A β-sheet with an exposed edge poses a double chemical problem. Its backbone groups need hydrogen-bond partners to replace any water they lose, while the side chains on its face need a cover that matches them in shape and polarity. The target here, a cupin domain-containing protein from Alphaproteobacteria, presented such a site to an 82-residue minibinder.

Target sequence: MSLPSGVTMQWLMEDAIDPQAGLSLARMTVAPGVTSPAHRHPDCSEAVHVLSGRIEQRRGSDWLPLEPGETVLIPRGALHQTRNVGSEVAELMVAYSNGARICLPET

Starting binder: MEEEERVFRGFKSLRVKLKLKLDDGTDVEVEHTFVFEVDDEMDEDSLELIALFLVLVALLKAGKVNVEFLKKYTEKVLEELR

The predicted pose of the binder on its target:
């Protein structure tokens, strides 16, 4: 799955960087008003941490607001989606419980 | 390590306080809030990510973030969570 316009990912740790990593860590940015595509990871859990900005994380039909300093945990296989509801670029740290995530689209 | 749990609107939050001593003698205290859906099970994957983010926040506060330290201290904290 390719990154949508307005989203960047910078990988800091993953199996492609260090074969013994066993985890993935990335710095992610989301432009104002951008919503990432919904997706899921059948092979790992995910954590999304807000460094700055305001995001909302999808839960079913509702969206949970997250503030800087908060981290949402997304269990293996759970459908999830992030949107930037602020007026500034949101900066996030994103982690995965393995080093080579599988990413499946909603549909 | 100290833990506090709260429930809100189909979510729960866990506030964790950690004291971490780095190899160079630096002491760092961190307090971090993790958010889950109430029906989520806390499994090994979740513990690993909790440990990772506690350490990440600690190393950011200390100005010492690098991959080697993340791996080293995350292993230490994960053992405490188990």
């Amino acid at each position: 799955m390719s990154l949508p316009s307005g989203v960047t990912m910078q990988w800091l740790m993953e199996d492609a960087i260090d074969p013994q990593a066993g985890l993935s860590l990335a710095r992610m940015t989301v432009a104002p008003g951008v919503t990432s595509p919904a997706h899921r990871h059948p092979d790992c859990s995910e954590a999304v941490h807000v460094l700055s900005g305001r995001i909302e994380q999808r839960r079913g039909s509702d969206w949970l607001p997250l503030e800087p300093g908060e981290t949402v945990l997304i269990p293996r296989g759970a459908l999830h989606q992030t949107r930037n509801v602020g007026s500034e670029v949101a900066e996030l740290m994103v982690a995965y419980s393995n080093g080579a995530r599988i990413c499946l689209p909603e549909t | 390590m100290e833990e506090e749990e709260r429930v809100f609107r189909g979510f729960k939050s866990l506030r964790v306080k950690l004291k971490l001593k780095l190899d160079d003698g630096t002491d760092v205290e961190v307090e971090h809030t993790f958010v889950f859906e109430v029906d989520d099970e806390m499994d090994e994957d979740s513990l690993e990510l909790i440990a990772l983010f506690l350490v990440l926040v600690a190393l950011l506060k200390a100005g010492k973030v690098n991959v080697e330290f993340l791996k080293k201290y995350t292993e230490k904290v994960l053992e405490e969570l188990r």

The binder's second strand paired with the target's backbone at T71 and L73, its first helix lay across the neighboring sheet, and its second helix reached target M13 and D18. All structures and binding effects described here came from computation, not measurement. Each variant was built on, and compared with, the best design so far, called the reference, which was initially the starting binder.

The first mutation, L49→Q, replaced a first-helix leucine nestled among target S45, E46, A47, A95, Y96 and S97. Predicted binding was greatly diminished in the mutant. No reliable arrangement of the complex emerged. Glutamine is close to leucine in size, so the likely cost was burying an amide without suitable hydrogen-bond partners.

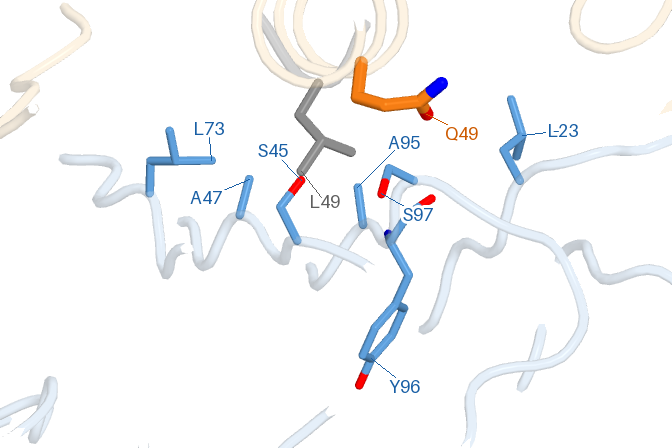
L49→Q, with the old side chain gray, the new one orange, and target residues, including A47, A95 and Y96, blue. These views use one predicted model apiece and draw its polar contacts as dashes; a bond that most other predictions lack is treated as absent in the text.

T33→N + D45→E altered a strand residue whose backbone paired with target T71, and an aspartate that formed a salt bridge with target R76 and a hydrogen bond with S97. With these mutations, the target was expected to find the binder a looser partner. Binder N33 kept the pairing and added a hydrogen bond to target E70, while E45 kept the salt bridge but hydrogen-bonded to target S45 instead. Binder H32 and L56 also gained packing, so the contacts did not readily explain the loss.

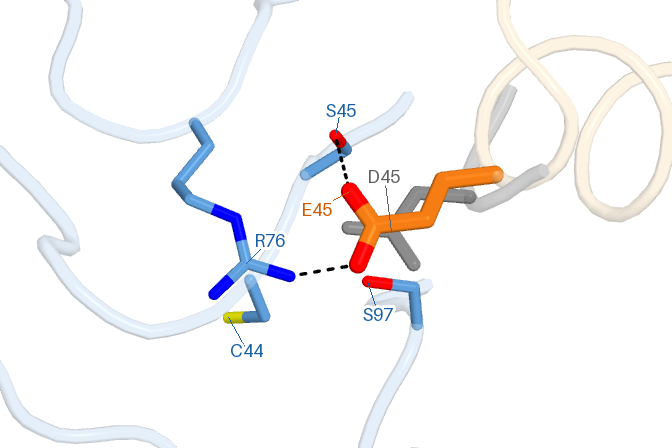
D45→E beside target S45, R76 and S97.

In V35→N + F53→K, the valine had touched target L64 and V72 while pairing with T71 and L73, and the phenylalanine had covered target A47, H49, T71, M93 and A95. With the reference as the baseline, the pair sharply lowered computed affinity. The binder could not be placed with confidence. Both mutations put polar groups into nonpolar packing, and either might have been responsible.

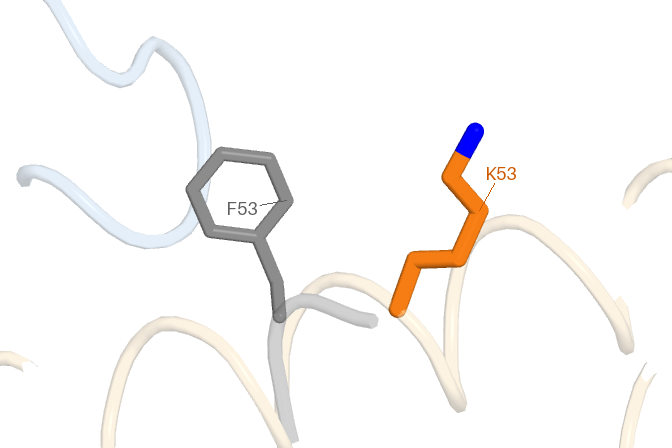
F53→K, with the reference binder superposed on the variant.

G10→Q + D45→N changed a loop glycine with no lasting target contact and the aspartate facing target S45, R76 and S97. In predicted binding, the advantage went heavily to the reference. The new geometry was uncertain. Asparagine lacks the charge needed for a salt bridge, though replacing glycine might also have strained the loop.

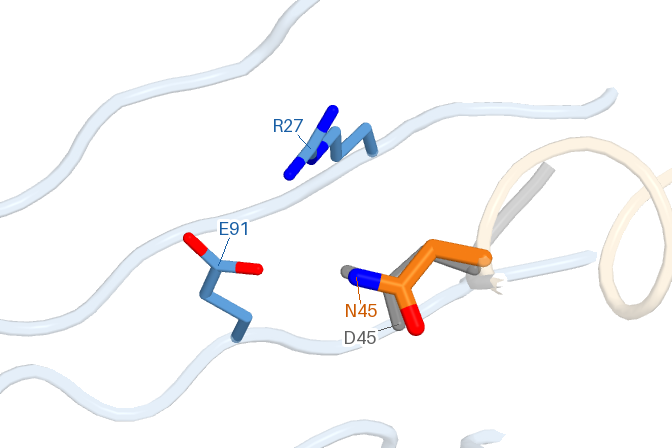
D45→N, with the binders superposed and target R27 and E91 drawn.

R9→P + L56→G involved a loop arginine that made no steady contact and a helix leucine resting on target M93. Modelled binding was diminished. G56 only grazed target L25, although binder R6, F8 and H32 gained contacts with target E70, P65 and H49, respectively. In this background, those gains may not have repaid the lost leucine packing, but the proline's share was unknown.

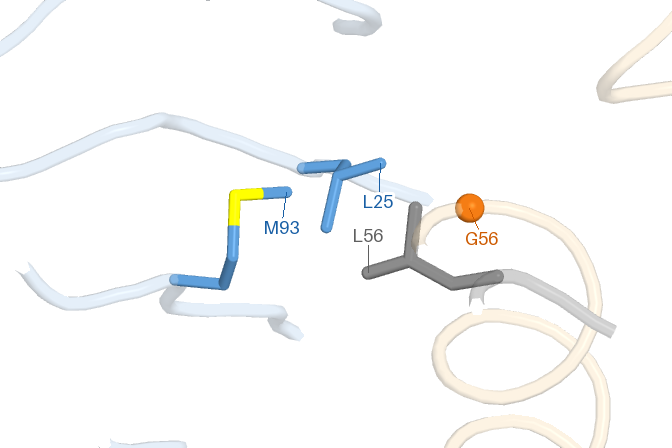
L56→G near target L25 and M93.

D45→W + E48→Y put aromatics in place of the aspartate paired with target R76 and a glutamate that brushed target L23 and S97. The target was predicted to find this variant a far looser partner. No trustworthy complex was obtained. Losing the salt bridge and crowding the helix with large rings were both plausible causes.

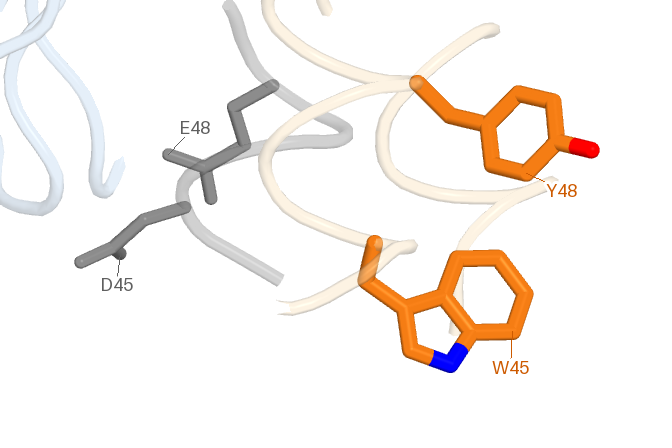
D45→W + E48→Y, with the reference binder overlaid on the variant.

F53→T, made alone, removed the ring spanning target A47, H49, T71, M93 and A95. Relative to the reference, it lowered predicted affinity. Threonine reached only target T71, while binder H32 made new contacts with target H49 and T71. A small, partly polar side chain probably covered this largely nonpolar patch too poorly.

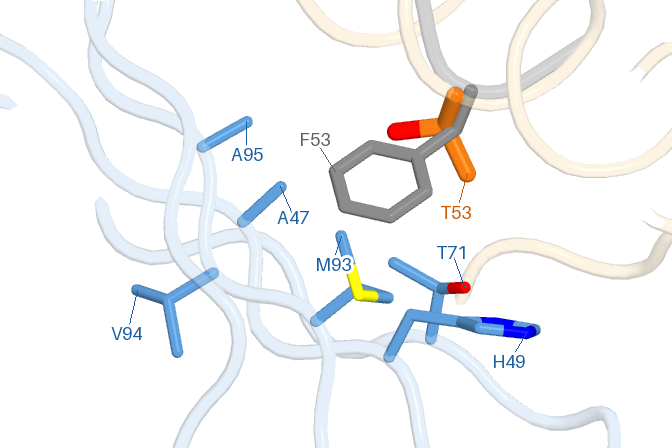
F53→T among target A47, H49, T71, M93 and A95.

F34→L + L70→Y shrank a strand residue lying against target T71 and L73 and enlarged a second-helix residue touching target M13. The computed binding comparison strongly favored the reference. Without a dependable structure, lost strand packing could not be distinguished from crowding by the tyrosine.

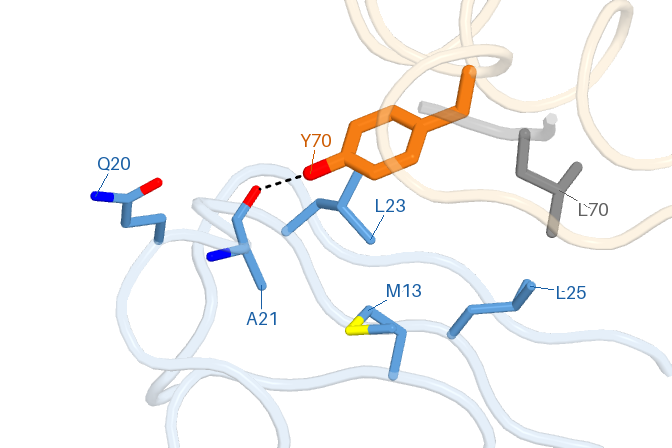
L70→Y near target M13, L23 and L25.

E48→L + F53→N changed the glutamate skimming target L23 and S97, along with the ring over target A47, M93 and their neighbors. The mutant's predicted binding was severely diminished. Its contacts could not be assigned, but asparagine at 53 was the likelier culprit, given the result with threonine.

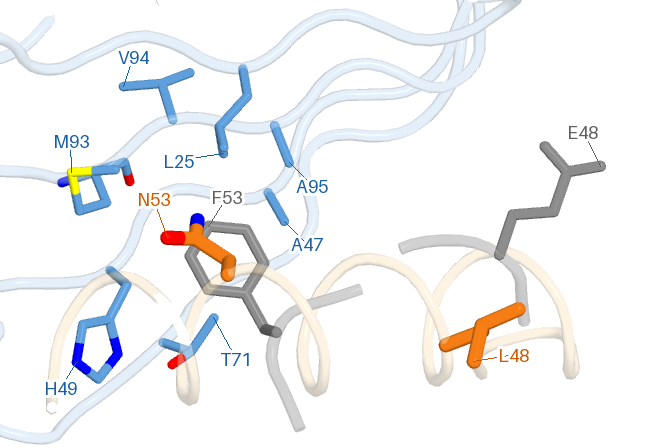
E48→L + F53→N, with target A47, H49, M93 and A95.

L49→R + L70→K placed positive charges where leucines had met the target's A47 and A95 region and its M13, respectively. So modified, the binder was expected to be a much looser partner. It found no convincing placement. Stripping water from a charge is costly, and neither patch seemed suited to repay that cost.

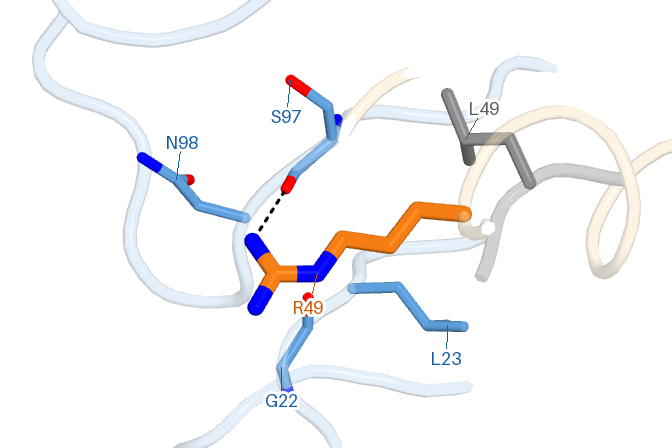
L49→R, with the binders superposed, near target L23, S97 and N98.

F53→N + L56→V shortened two side chains that shared target M93, the first also reaching across to target T71. Against the reference, the mutations lowered modelled affinity by a wide margin. The binding mode was unresolved. Asparagine at 53 had now fared badly with different companions, which strengthened the suspicion against it without isolating its effect.

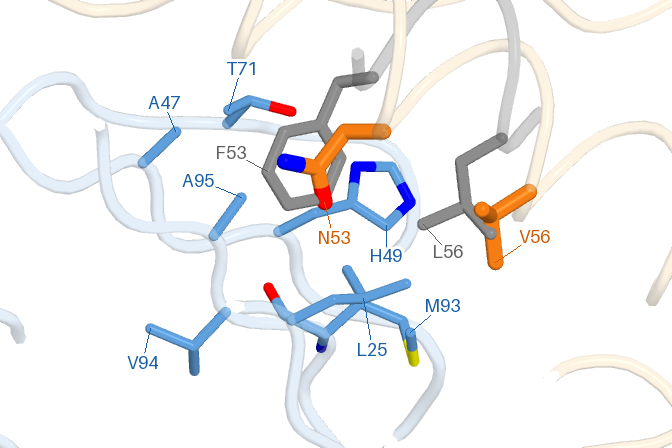
F53→N + L56→V facing target L25, A47, H49 and M93.

R9→Q + T33→N altered the loop arginine, which had no regular target partner, and the threonine whose backbone bonded to target T71. The reference held a large advantage in predicted binding. No credible interface was available to inspect. Threonine generally suits β-strands better than asparagine does, so the pairing strand may have been destabilized.

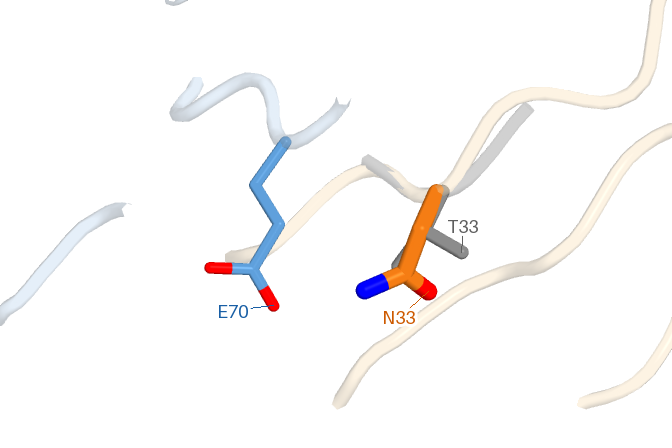
T33→N beside target E70.

L49→Y + L52→F enlarged the leucine enclosed by target S45 to A47 and A95 to S97, and another that lightly touched target L23, L25 and A95. Computed binding fell steeply in this mutant. Its position on the target remained uncertain. The space around binder position 49 may have been too snug for tyrosine, although the phenylalanine could have contributed.

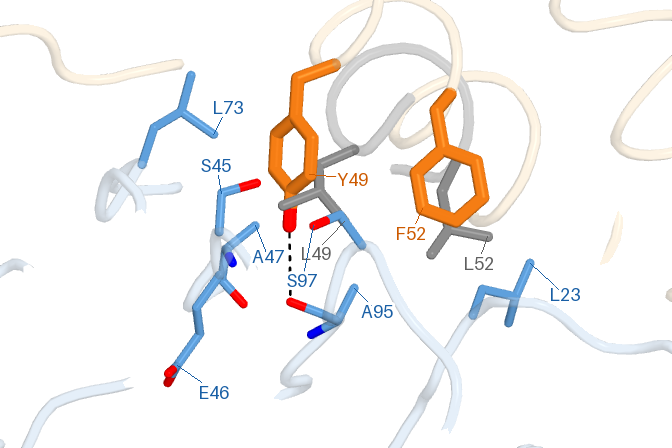
L49→Y + L52→F among target L23, S45, A47 and A95.

R9→P + E48→S replaced the loop arginine, which lacked stable target contacts, and the glutamate at the fringe of target L23 and S97. The target was predicted to find this binder a tighter partner. P9 still made no steady contact, S48 only brushed target L23, and binder F8 gained packing against target P65. Proline may have stiffened the loop helpfully, since that F8 contact also appeared in the earlier P9 variant, but neither mutation was tested alone. Both were carried into the new reference.

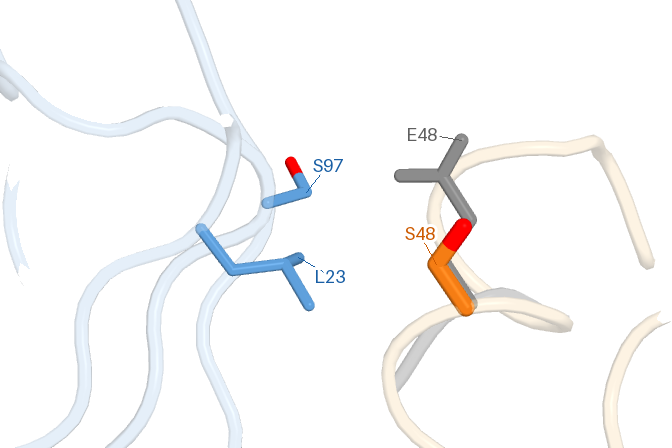
E48→S near target L23 and S97.

F34→W + F53→W enlarged the strand ring on target T71 and L73 and the helix ring on the patch around target A47 and M93. From the new baseline, the pair greatly lowered predicted affinity. The complex could not be modelled reliably. Both phenylalanines had touched target T71, so the tryptophans may have competed for limited room.

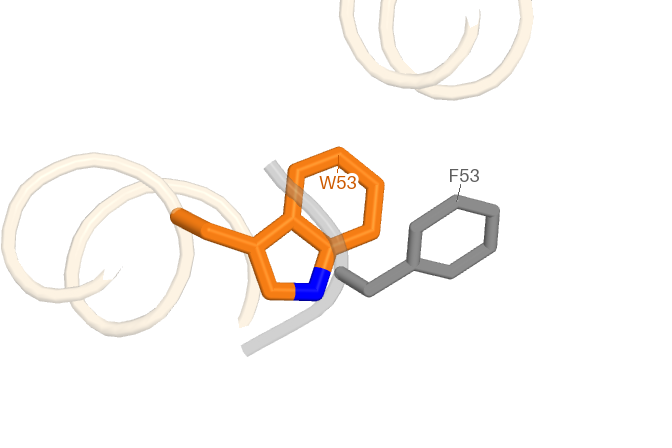
F53→W, with the reference binder laid over the variant.

F8→Y + T33→N added a hydroxyl to the loop ring resting on target L64 and P65, and replaced the threonine paired with target T71. Modelled binding favored the reference by far. No firm contacts could be read. Every variant containing N33 had lost ground, consistent with a weakened strand, though each carried a second mutation.

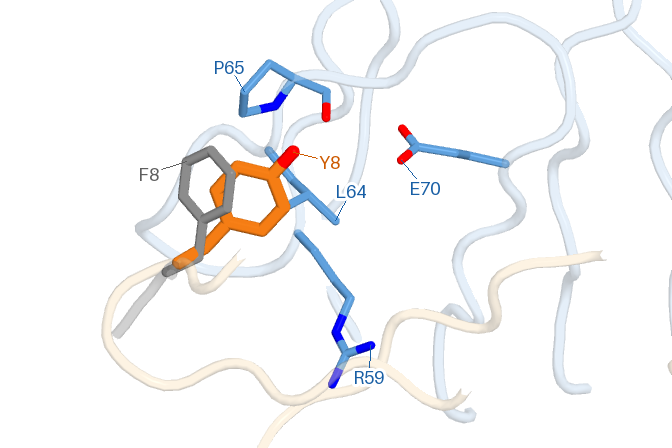
F8→Y near target R59, L64, P65 and E70.

F53→I exchanged the ring contacting target A47, H49, T71, M93 and A95 for a branched aliphatic side chain. Predicted binding was enhanced, and the mutant became the reference. I53 packed against target A47 and T71, and binder L52 settled onto target L23. Isoleucine branches like threonine but is larger and wholly nonpolar, so it may have covered the patch adequately while letting the helix sit better than the ring had. Touching more target residues was evidently no guarantee of a better fit.

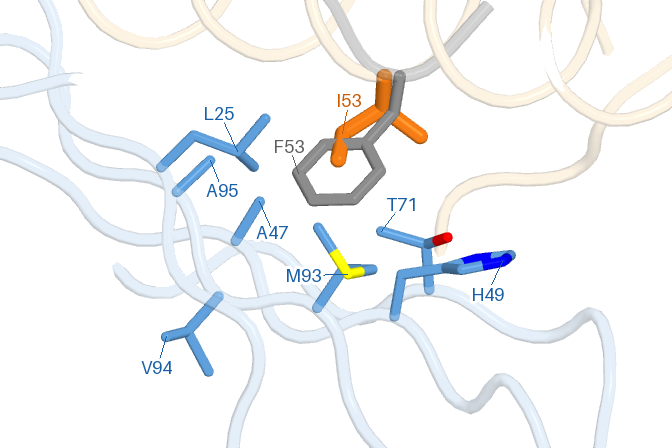
F53→I facing target A47, H49, T71 and M93.

I53→Y + K71→R changed the isoleucine on target A47 and T71 and the lysine salt-bridged to target D18. With both installed, the binder was expected to make a far looser partner. Its docking was too uncertain to interpret. Because arginine preserved the charge, suspicion fell mainly on tyrosine's bulk and hydroxyl.

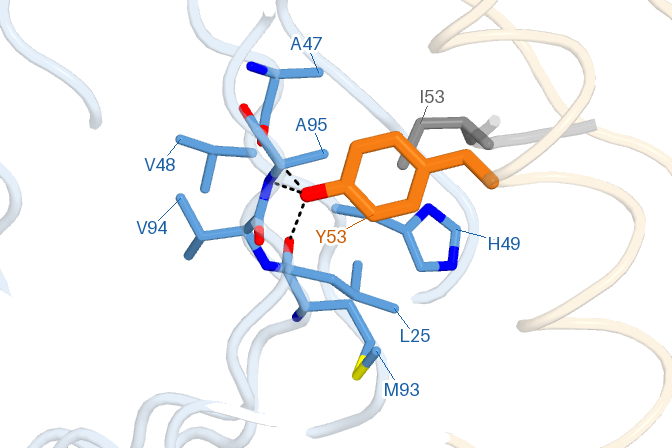
I53→Y among target A47, H49, M93 and A95.

S48→E + L56→G restored glutamate where serine had grazed target L23 and removed the leucine side chain lying on target M93. Compared with the reference, the pair raised computed affinity, and both mutations were kept. E48 packed against target L23, while G56 scarcely reached target L25 and M93. Binder R6 gained a hydrogen bond to the backbone of target P65, and both R6 and F8 met target E70. Meanwhile, binder H32 lost its hydrogen bond to target T71, and F34 its packing on target L73. Glycine had accompanied a loss when F53 was present, so removing bulk may have helped the helix settle only alongside I53. The restored glutamate could also have supplied the gain.

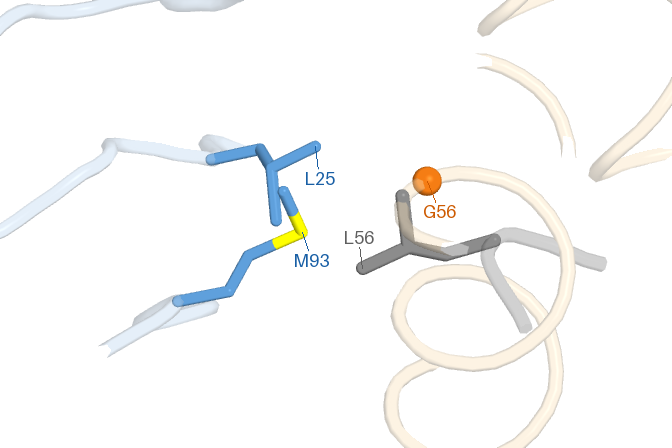
L56→G beside target L25 and M93.

That variant was the best overall. It differed from the start by R9→P + F53→I + L56→G and was predicted to bind far better, through a confidently modelled interface.

Final binder: MEEEERVFPGFKSLRVKLKLKLDDGTDVEVEHTFVFEVDDEMDEDSLELIALILVGVALLKAGKVNVEFLKKYTEKVLEELR

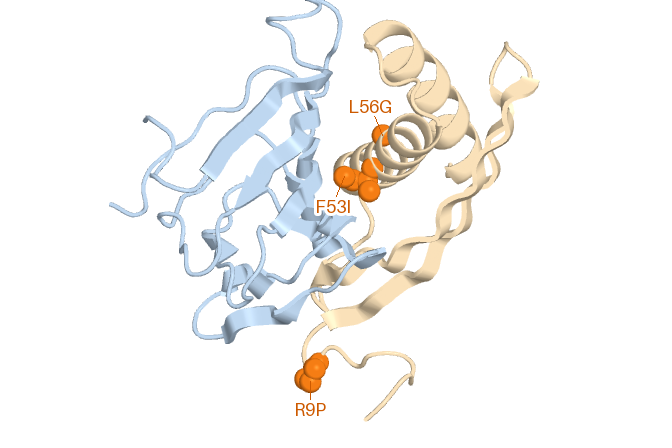
The final complex, with the target pale blue, the binder pale orange, and side chains that differ from the start as orange spheres.

For this target, the predictions favored a binder that paired with the sheet's edge and covered its face with closely fitted nonpolar groups. Binder T33 and V35, both β-branched strand formers, supplied backbone hydrogen bonds to the target stretch from G69 to L73, while F34 and F36 lay against target T71 and L73. On the first helix, medium-sized aliphatic side chains fared best: leucine at 49 and isoleucine at 53, both over target A47 and A95. Binder L52, V57, L60 and L70 extended that cover. Around it, the favored design matched charges, pairing binder D45, E37, K71 and R6 with target R76, R59, D18 and E70, respectively.

Proline at binder position 9 and glycine at 56 appeared in both gains and losses, so their value probably depended on context. The predictions argued most directly against polar replacements at 49 and 53. Less directly, because the evidence came from paired mutations, they disfavored charges, tyrosine or tryptophan in that core, asparagine in the pairing strand, and any tested substitute for the aspartate at 45.